Q: A tryptophan sits in a loop of the target, an oxidoreductase C-terminal domain-containing protein from Actinomycetes, near strands rich in hydrophobic side chains. The binder facing it is a nanobody.

The target sequence is: MPWFWSDQFDLKLQIAGLWTGHDYYVVRGVPERESFSVLYYRDDDLMAVASVNAPSDYMVVRKALTQESTIRAEDARDVSVSLRELIRPLPGNVRRRRRRP

The starting nanobody is: EVQLVESGGGVVQPGGSLRLSCVASRINVENSFIAWYRQTPGNQRDWLATIMAGGPLLYADSVKGRFTVSRDNAKNTVYLQMNSLRPEDTALYYCRDLWNGYWGQGTLVTVSS

A model of the two together, with the target as the first chain:
């Protein structure tokens, strides 16, 4: 019984969103260290993430997908910047654009 | 239960090619995350490549350009095509279903003159 849990704890795959219809993707992290994420896009729209031992990326993308936000693909390619810093409101989000006084 | 069975290993001369197969049961490889690893005696398993659900392909720098992963959904099989083999590619090769953590039993590749 513990053998199955050891495999789960050593490598954790977390998925948010649906990749069907994607036309490109961005890889962040270090696949050779088994710590990375693949962000799926269609026409600059963020659609999904599959993260291996990268729970922070997973949670940020899950939040973006549920909160009228996105992460631009060109920004996500810069792995020196945390995904958390890259969240942006979706273009044309009226409530977000009205955050002025 | 999920089972993965690797095959296609053997003895090959340097510069040669082999194609490994990972035949799956009780999962659909089309919507799975399947990775290839190898292991030499006394060392941890090294990640080589992953085919992600939906098609994205990831490769370790050490094999990029020489190894190619592909999928045949009709046969429920993931392949590792290995070209330009070197003696240092001698290892036991495994596939793994990353969602469930299941491993195959491995197939031996020996590259020697």
């Amino acid at each position: 019984m513990p053998w199955f849990w050891s495999d789960q704890f050593d490598l954790k795959l977390q998925i948010a969103g649906l990749w069907t219809g994607h036309d490109y993707y961005v890889v962040r992290g270090v696949p050779e260290r088994e710590s990375f994420s693949v962000l799926y896009y269609r026409d600059d729209d963020l659609m999904a993430v599959a993260s291996v031992n990268a729970p922070s990326d997973y949670m940020v993308v899950r939040k973006a997908l549920t909160q009228e936000s996105t992460i631009r693909a060109e920004d996500a390619r810069d792995v020196s910047v945390s995904l958390r810093e890259l969240i942006r409101p979706l273009p044309g989000n009226v409530r977000r654009r009205r955050r002025r006084p | 239960e999920v089972q993965l069975v690797e095959s296609g290993g053997g003895v090959v001369q340097p510069g040669g090619s082999l194609r490994l197969s990972c035949v799956a049961s009780r999962i659909n490889v089309e919507n799975s995350f399947i990775a290839w690893y190898r292991q030499t005696p006394g060392n941890q398993r090294d990640w080589l490549a992953t085919i992600m659900a939906g098609g994205p392909l990831l490769y370790a720098d050490s094999v990029k350009g020489r190894f190619t992963v592909s999928r045949d959904n009709a046969k429920n099989t993931v392949y590792l095509q290995m070209n330009s083999l070197r003696p240092e590619d001698t290892a036991l090769y495994y596939c793994r279903d990353l969602w469930n953590g299941y491993w195959g039993q491995g197939t031996l590749v020996t590259v020697s003159s």

How do they meet?

A: That tryptophan is the target's Trp19, touched by the binder's CDR2, which also covers target Tyr25, Phe36, Val38 and Tyr40. CDR1 and CDR3 meet target Leu13, and the framework reaches target Glu32 and Glu34. Numbering is sequential along each chain, not an antibody scheme, and all substitutions are in the binder. Every structure and effect here is a model's prediction, plausible but untested.

Q: What does Met52Phe do in CDR2?

A: The variant ranks far lower than the starting design, which remains the incumbent. Methionine lies against target Phe36 and Val38; phenylalanine keeps both and adds Ala50. A rigid ring may fit this spot less comfortably than a flexible chain.

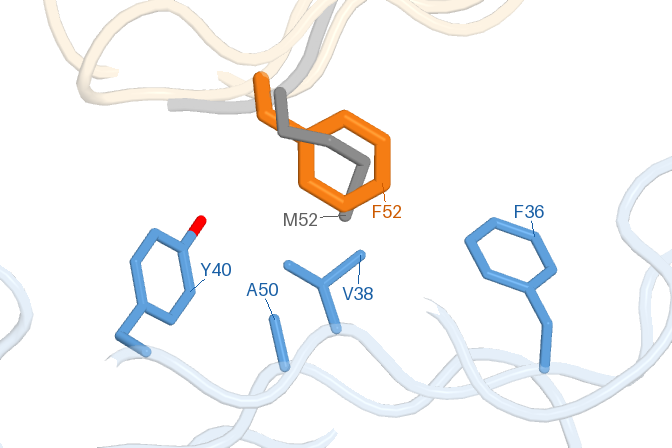
Met52Phe near target Phe36, Val38, Tyr40 and Ala50, with the old side chain gray, the new one orange and target residues blue. Only one of the repeated predictions is pictured each time, with dashes for its possible hydrogen bonds; the text goes by what most predictions agree on, which may be fewer bonds.

Q: And Leu58Ala, in the same loop?

A: The modelled interaction gets weaker. Leucine spans target Val27 and Phe36, while alanine reaches only Phe36. The binder shifts, its Tyr37 leaving target Glu34 and its Trp47 leaving target Glu32, so the longer side chain probably helps seat the framework.

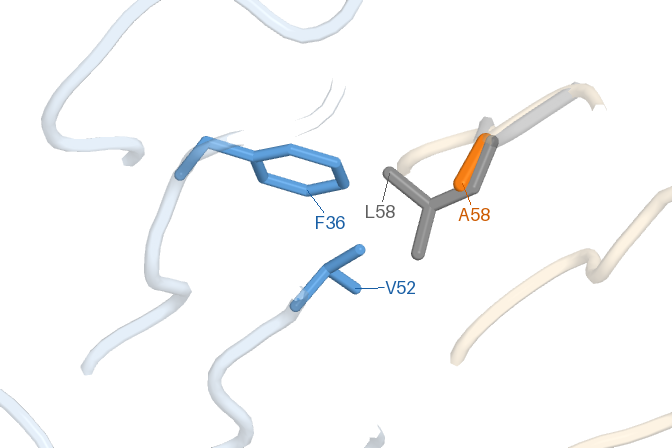
Leu58Ala near target Phe36 and Val52, with the old binder laid onto the new pose.

Q: How do Met52Leu, Ala53Gly and Leu57Phe fare together?

A: They are far inferior by the score. Leu52 only grazes target Phe36 and Val38. Gly53 loses alanine's close contact with target Trp19 and its backbone hydrogen bond to Tyr40, although binder Gly55 picks up such a bond as the pose moves. Phe57 finds no lasting partner. The blame cannot be divided.

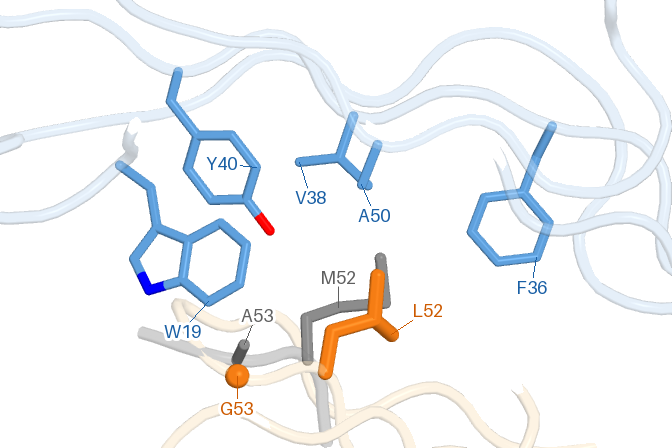
Met52Leu and Ala53Gly near target Trp19, Phe36, Val38 and Tyr40.

Q: What about Phe33Trp with Pro56Ser?

A: By the model, this variant is far less likely to bind, and it has no reliable placement. In the incumbent, Phe33 rests on target Leu13, Ile15 and Ala50, and Pro56 on Tyr25, Val38 and Tyr40. Crowding by tryptophan or the loss of proline's nonpolar ring could be responsible.

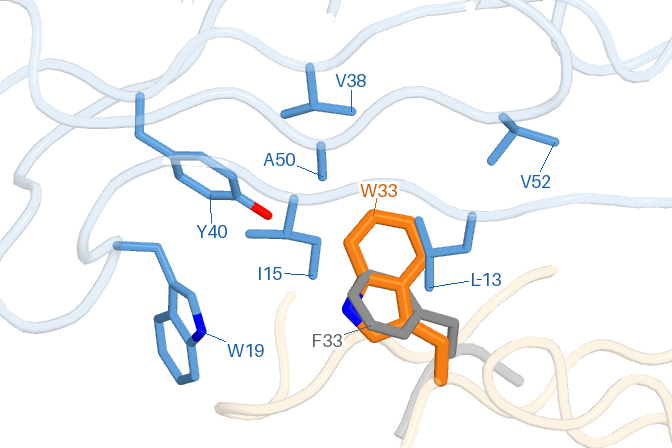
Phe33Trp near target Leu13, Ile15 and Ala50.

Q: What comes of Gly54Thr, Leu98Val and Gly101Lys?

A: The combination is predicted to weaken binding greatly, and no trustworthy pose emerges. Beforehand, Gly54 brushes target Trp19 and His22, Leu98 lies on target Leu11, and Gly101 has no regular partner. Replacing glycines may strain the loops, but that is conjecture.

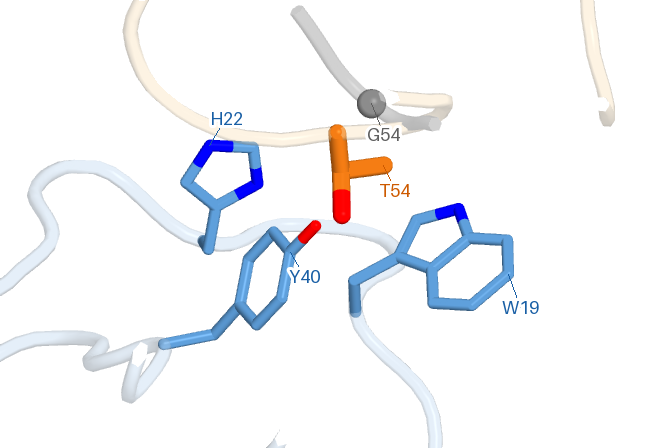
Gly54Thr near target Trp19, His22 and Tyr40, with the variant laid onto the earlier design's pose.

Q: Does Asn100Ser in CDR3 change anything?

A: It ranks higher and becomes the incumbent. Neither asparagine nor serine touches the target consistently, so the contacts do not explain the gain.

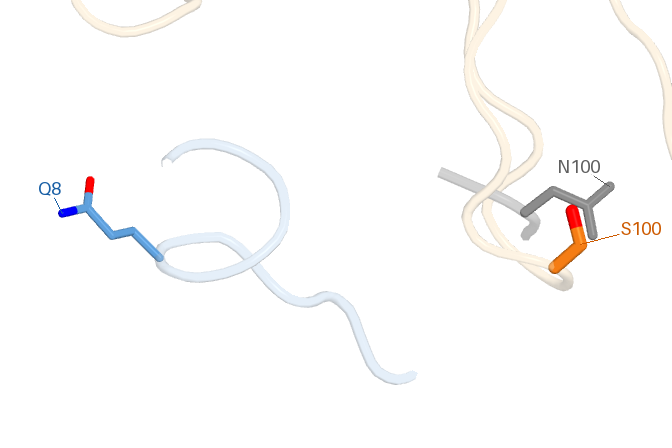
Asn100Ser near target Gln8.

Q: What happens with Leu57Gly and Arg96Leu?

A: The pair is inferior by the score, so the Ser100 design stays. Position 57 skims target Tyr25 either way. Arginine lies along target Leu11, whereas leucine turns to Phe9. Binder Arg45 gains a salt bridge with target Glu34, but binder Met52 loses target Phe36 and binder Leu58 loses target Pro31, which may outweigh it.

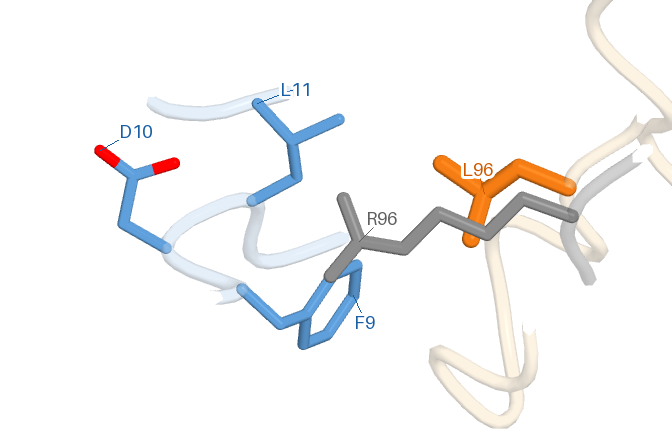
Arg96Leu near target Phe9, Asp10 and Leu11.

Q: And Ala53Val alone?

A: This is predicted to weaken binding. Valine keeps alanine's contact with target Trp19 and the backbone hydrogen bond to Tyr40, but the binder moves and its Leu58 comes off target Pro31. The extra bulk seems to be accommodated at a cost elsewhere.

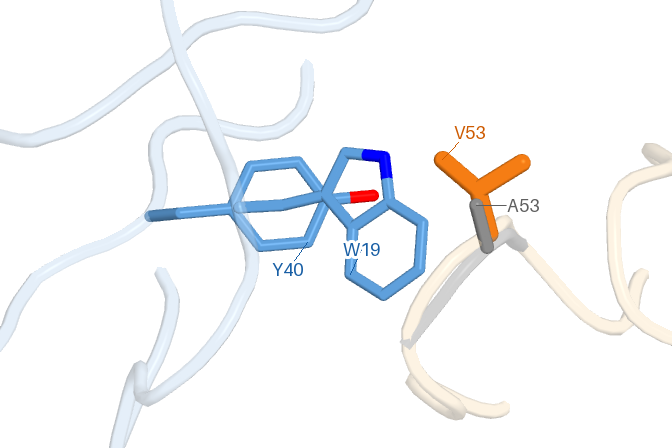
Ala53Val near target Trp19 and Tyr40.

Q: How does Trp99Glu with Gly101Asn compare?

A: The modelled interaction gets stronger, and both substitutions carry forward. Tryptophan covers target Leu13 and Ile15, glutamate only Leu13. Where glycine had no partner, Asn101 meets target Asp10 and hydrogen-bonds to the backbone of Leu11. An amide suits exposed loop backbone and could account for the gain, though neither change appears alone.

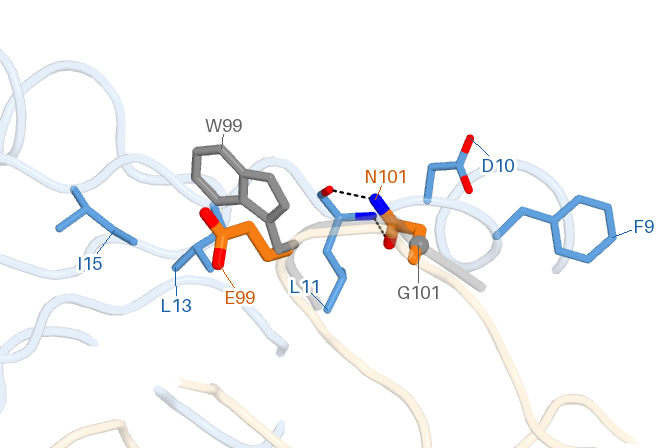
Trp99Glu and Gly101Asn near target Asp10, Leu11, Leu13 and Ile15.

Q: What of Asn31Phe, Phe33Thr and Leu98Tyr?

A: The model finds this variant more likely to bind, making it the incumbent. Phe31 replaces asparagine against target Trp19. Thr33 gives up most of phenylalanine's hydrophobic contact, but Tyr98 sits firmly on target Leu11, Leu13, Phe36 and Val52, a patch that leucine only skims. The smaller residue 33 may make room for that ring.

Binder Leu57 also gains a backbone hydrogen bond to target Tyr25, and binder Arg45 reaches target Gln8. Binder Asp61 leaves target Glu32, giving up a hydrogen bond but escaping a like charge. No single substitution can take the credit.

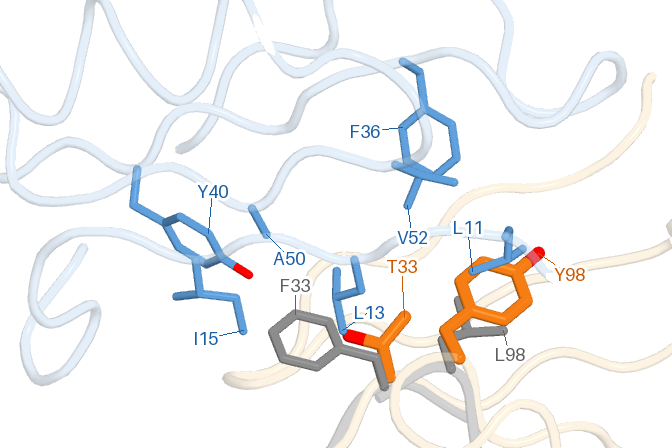
Leu98Tyr and Phe33Thr near target Leu11, Leu13, Ile15, Phe36 and Val52.

Q: What follows from Gly54Asn and Tyr98Ser?

A: The variant ranks far below the incumbent, and the model cannot place it with confidence. Serine is too small and polar to replace tyrosine on the hydrophobic patch, while asparagine adds bulk where glycine passes target Trp19 and His22. Either might contribute.

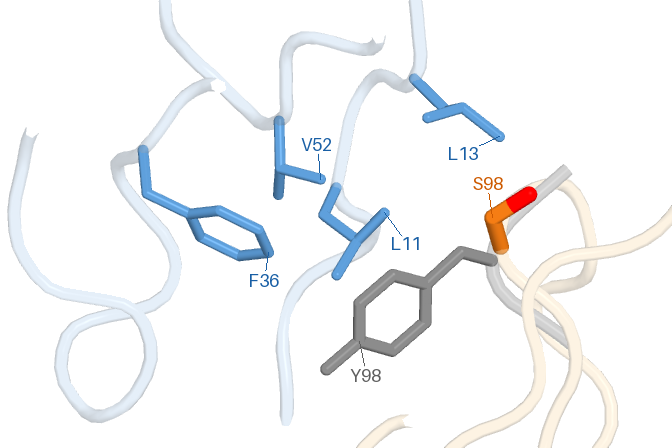
Tyr98Ser near target Leu11, Leu13, Phe36 and Val52, with the variant laid onto the earlier design's pose.

Q: And Gly54Asp with Pro56Ala?

A: The modelled interaction gets much weaker. Unlike glycine, Asp54 presses on target Trp19 and hydrogen-bonds to His22 and Tyr40. However, Ala56 keeps target Tyr25 without proline's reach to Val38 and Tyr40. Binder Phe31 also loses target Trp19, and binder Ala53 its bond to target Tyr40. The new hydrogen bonds apparently fail to compensate.

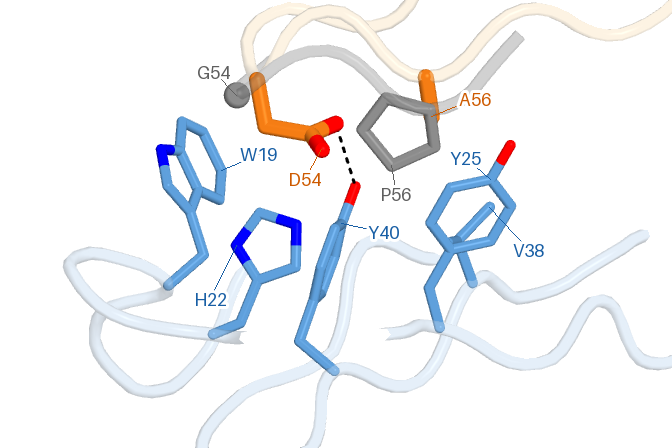
Gly54Asp and Pro56Ala near target Trp19, His22, Tyr25, Val38 and Tyr40.

Q: How does Met52Ile do?

A: By the score it is far inferior. Isoleucine touches target Phe36 and Val38 as methionine does, but its neighbours rearrange. Despite some new contacts, binder Pro56, Leu57 and Tyr98 lose their respective holds on target Tyr40, Tyr25 and Phe36. Taken with the phenylalanine and leucine variants, this suggests a need for a slender, unbranched chain.

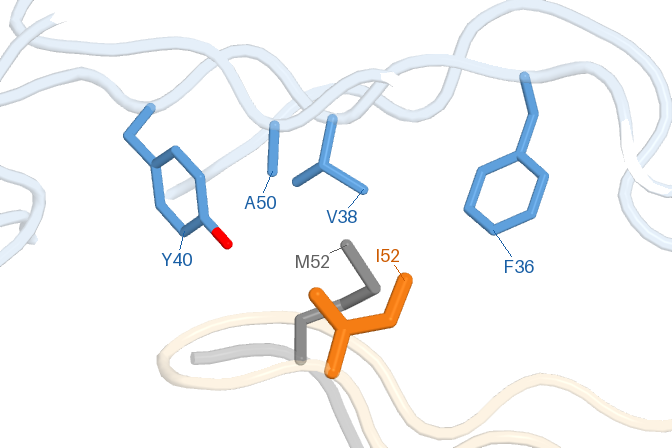
Met52Ile near target Phe36, Val38, Tyr40 and Ala50.

Q: What is the effect of Phe31Tyr, Gly54Pro and Glu99Lys?

A: Together they are predicted to weaken binding sharply. Tyr31 loses phenylalanine's contact with target Trp19. Pro54 settles on target Trp19, His22 and Tyr40, seemingly displacing binder Ala53, which loses its packing and hydrogen bond. Lys99, like glutamate, hardly reaches target Leu13.

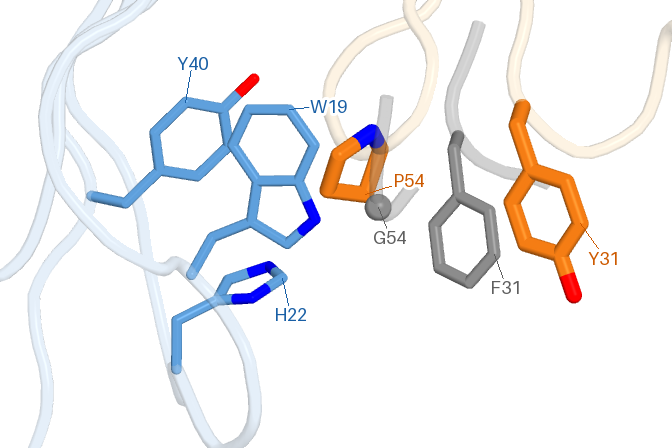
Gly54Pro and Phe31Tyr near target Trp19, His22 and Tyr40.

Q: What about Thr33Phe, Tyr98Leu and Asn101Gln?

A: This variant ranks lower. Phe33 regains target Leu13, Ile15 and Ala50, but Leu98 makes only glancing contact where tyrosine packs closely. Gln101 keeps the hydrogen bond to target Leu11 and loses Asp10. Binder Arg96 also loses a salt bridge with target Glu34. The ring may serve better at 98 than at 33, though the glutamine clouds the comparison.

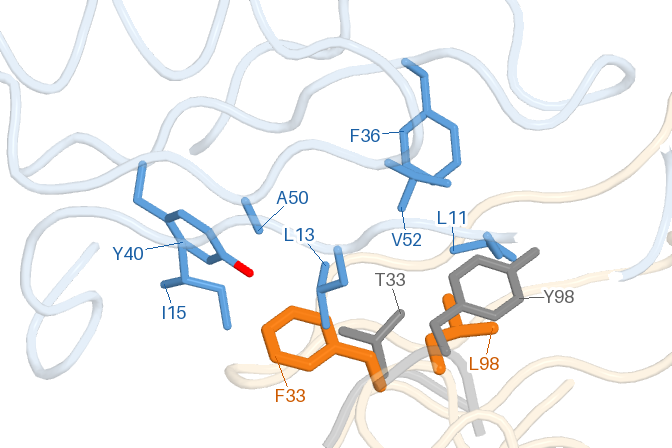
Tyr98Leu and Thr33Phe near target Leu11, Leu13, Ile15, Phe36 and Val52.

Q: How do Leu57Gln, Leu58Val and Tyr98Pro fare?

A: Binding becomes far less likely, by the model, and the pose is uncertain. In the incumbent, Leu57 bonds through its backbone to target Tyr25, Leu58 lies on target Pro31 and Phe36, and Tyr98 also reaches Phe36. Shortening both side chains on that ring plausibly removes important packing.

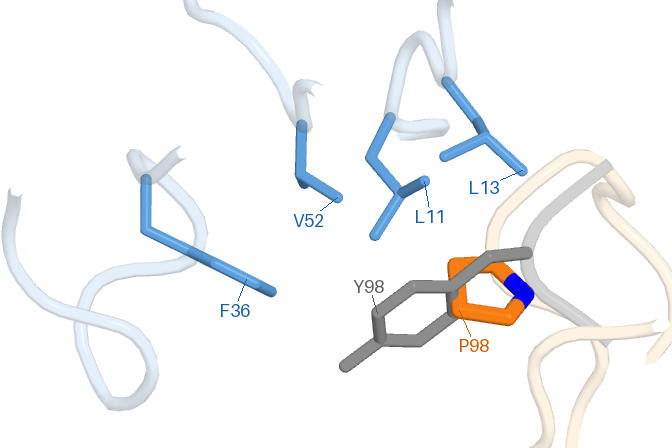
Tyr98Pro near target Leu11, Leu13, Phe36 and Val52, with the variant laid onto the earlier design's pose.

Q: And Gly54Glu with Tyr98Leu?

A: The pair ranks much lower. Glu54 lies against target Trp19 and His22 and bonds through its backbone to Tyr40. Leu98 holds target Leu11 and Leu13 but lacks tyrosine's reach to Phe36 and Val52. The binder shifts, its Phe31 leaving target Trp19 and its Met52 leaving target Val38. Both substitutions are suspects.

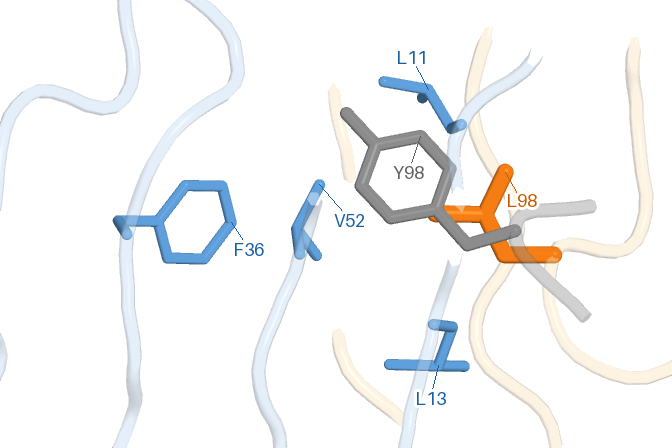
Tyr98Leu near target Leu11, Leu13, Phe36 and Val52.

Q: Which design is best overall?

A: The one carrying Asn31Phe, Phe33Thr, Leu98Tyr, Trp99Glu, Asn100Ser and Gly101Asn. It ranks far above the start, with a confidently predicted interface.

Its sequence is: EVQLVESGGGVVQPGGSLRLSCVASRINVEFSTIAWYRQTPGNQRDWLATIMAGGPLLYADSVKGRFTVSRDNAKNTVYLQMNSLRPEDTALYYCRDYESNYWGQGTLVTVSS

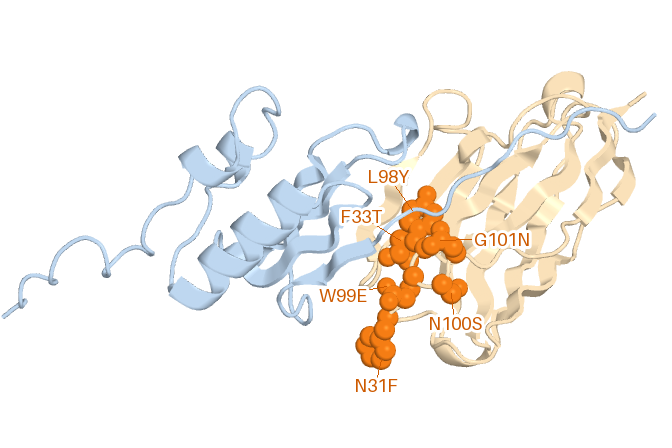
The whole final complex, with the target pale blue, the binder pale orange and side chains that differ from the start as orange spheres.

Q: What does this target want from a binder?

A: The predictions favor close hydrophobic packing on its strands. Flexible Met52 and full-length Leu58 cover target Phe36, and Pro56 sits among target Tyr25, Val38 and Tyr40. Aromatic Tyr98, accompanied by small Thr33, spans target Leu11, Leu13, Phe36 and Val52. At target Trp19, the favored arrangement is Phe31 beside compact Ala53 and Gly54.

Polar contacts border this core: Asn101 bonds to the backbone of target Leu11, Arg96 and Tyr37 engage target Glu34, and the CDR2 backbone bonds to target Tyr25 and Tyr40.

The predictions argue against rings or branches at binder position 52, valine at 53 and shortening at 58. Replacing Gly54, Pro56 or Tyr98 also looks unfavorable, although those changes only appear in combinations. On this surface, a new contact often fails to pay when neighbouring residues lose theirs.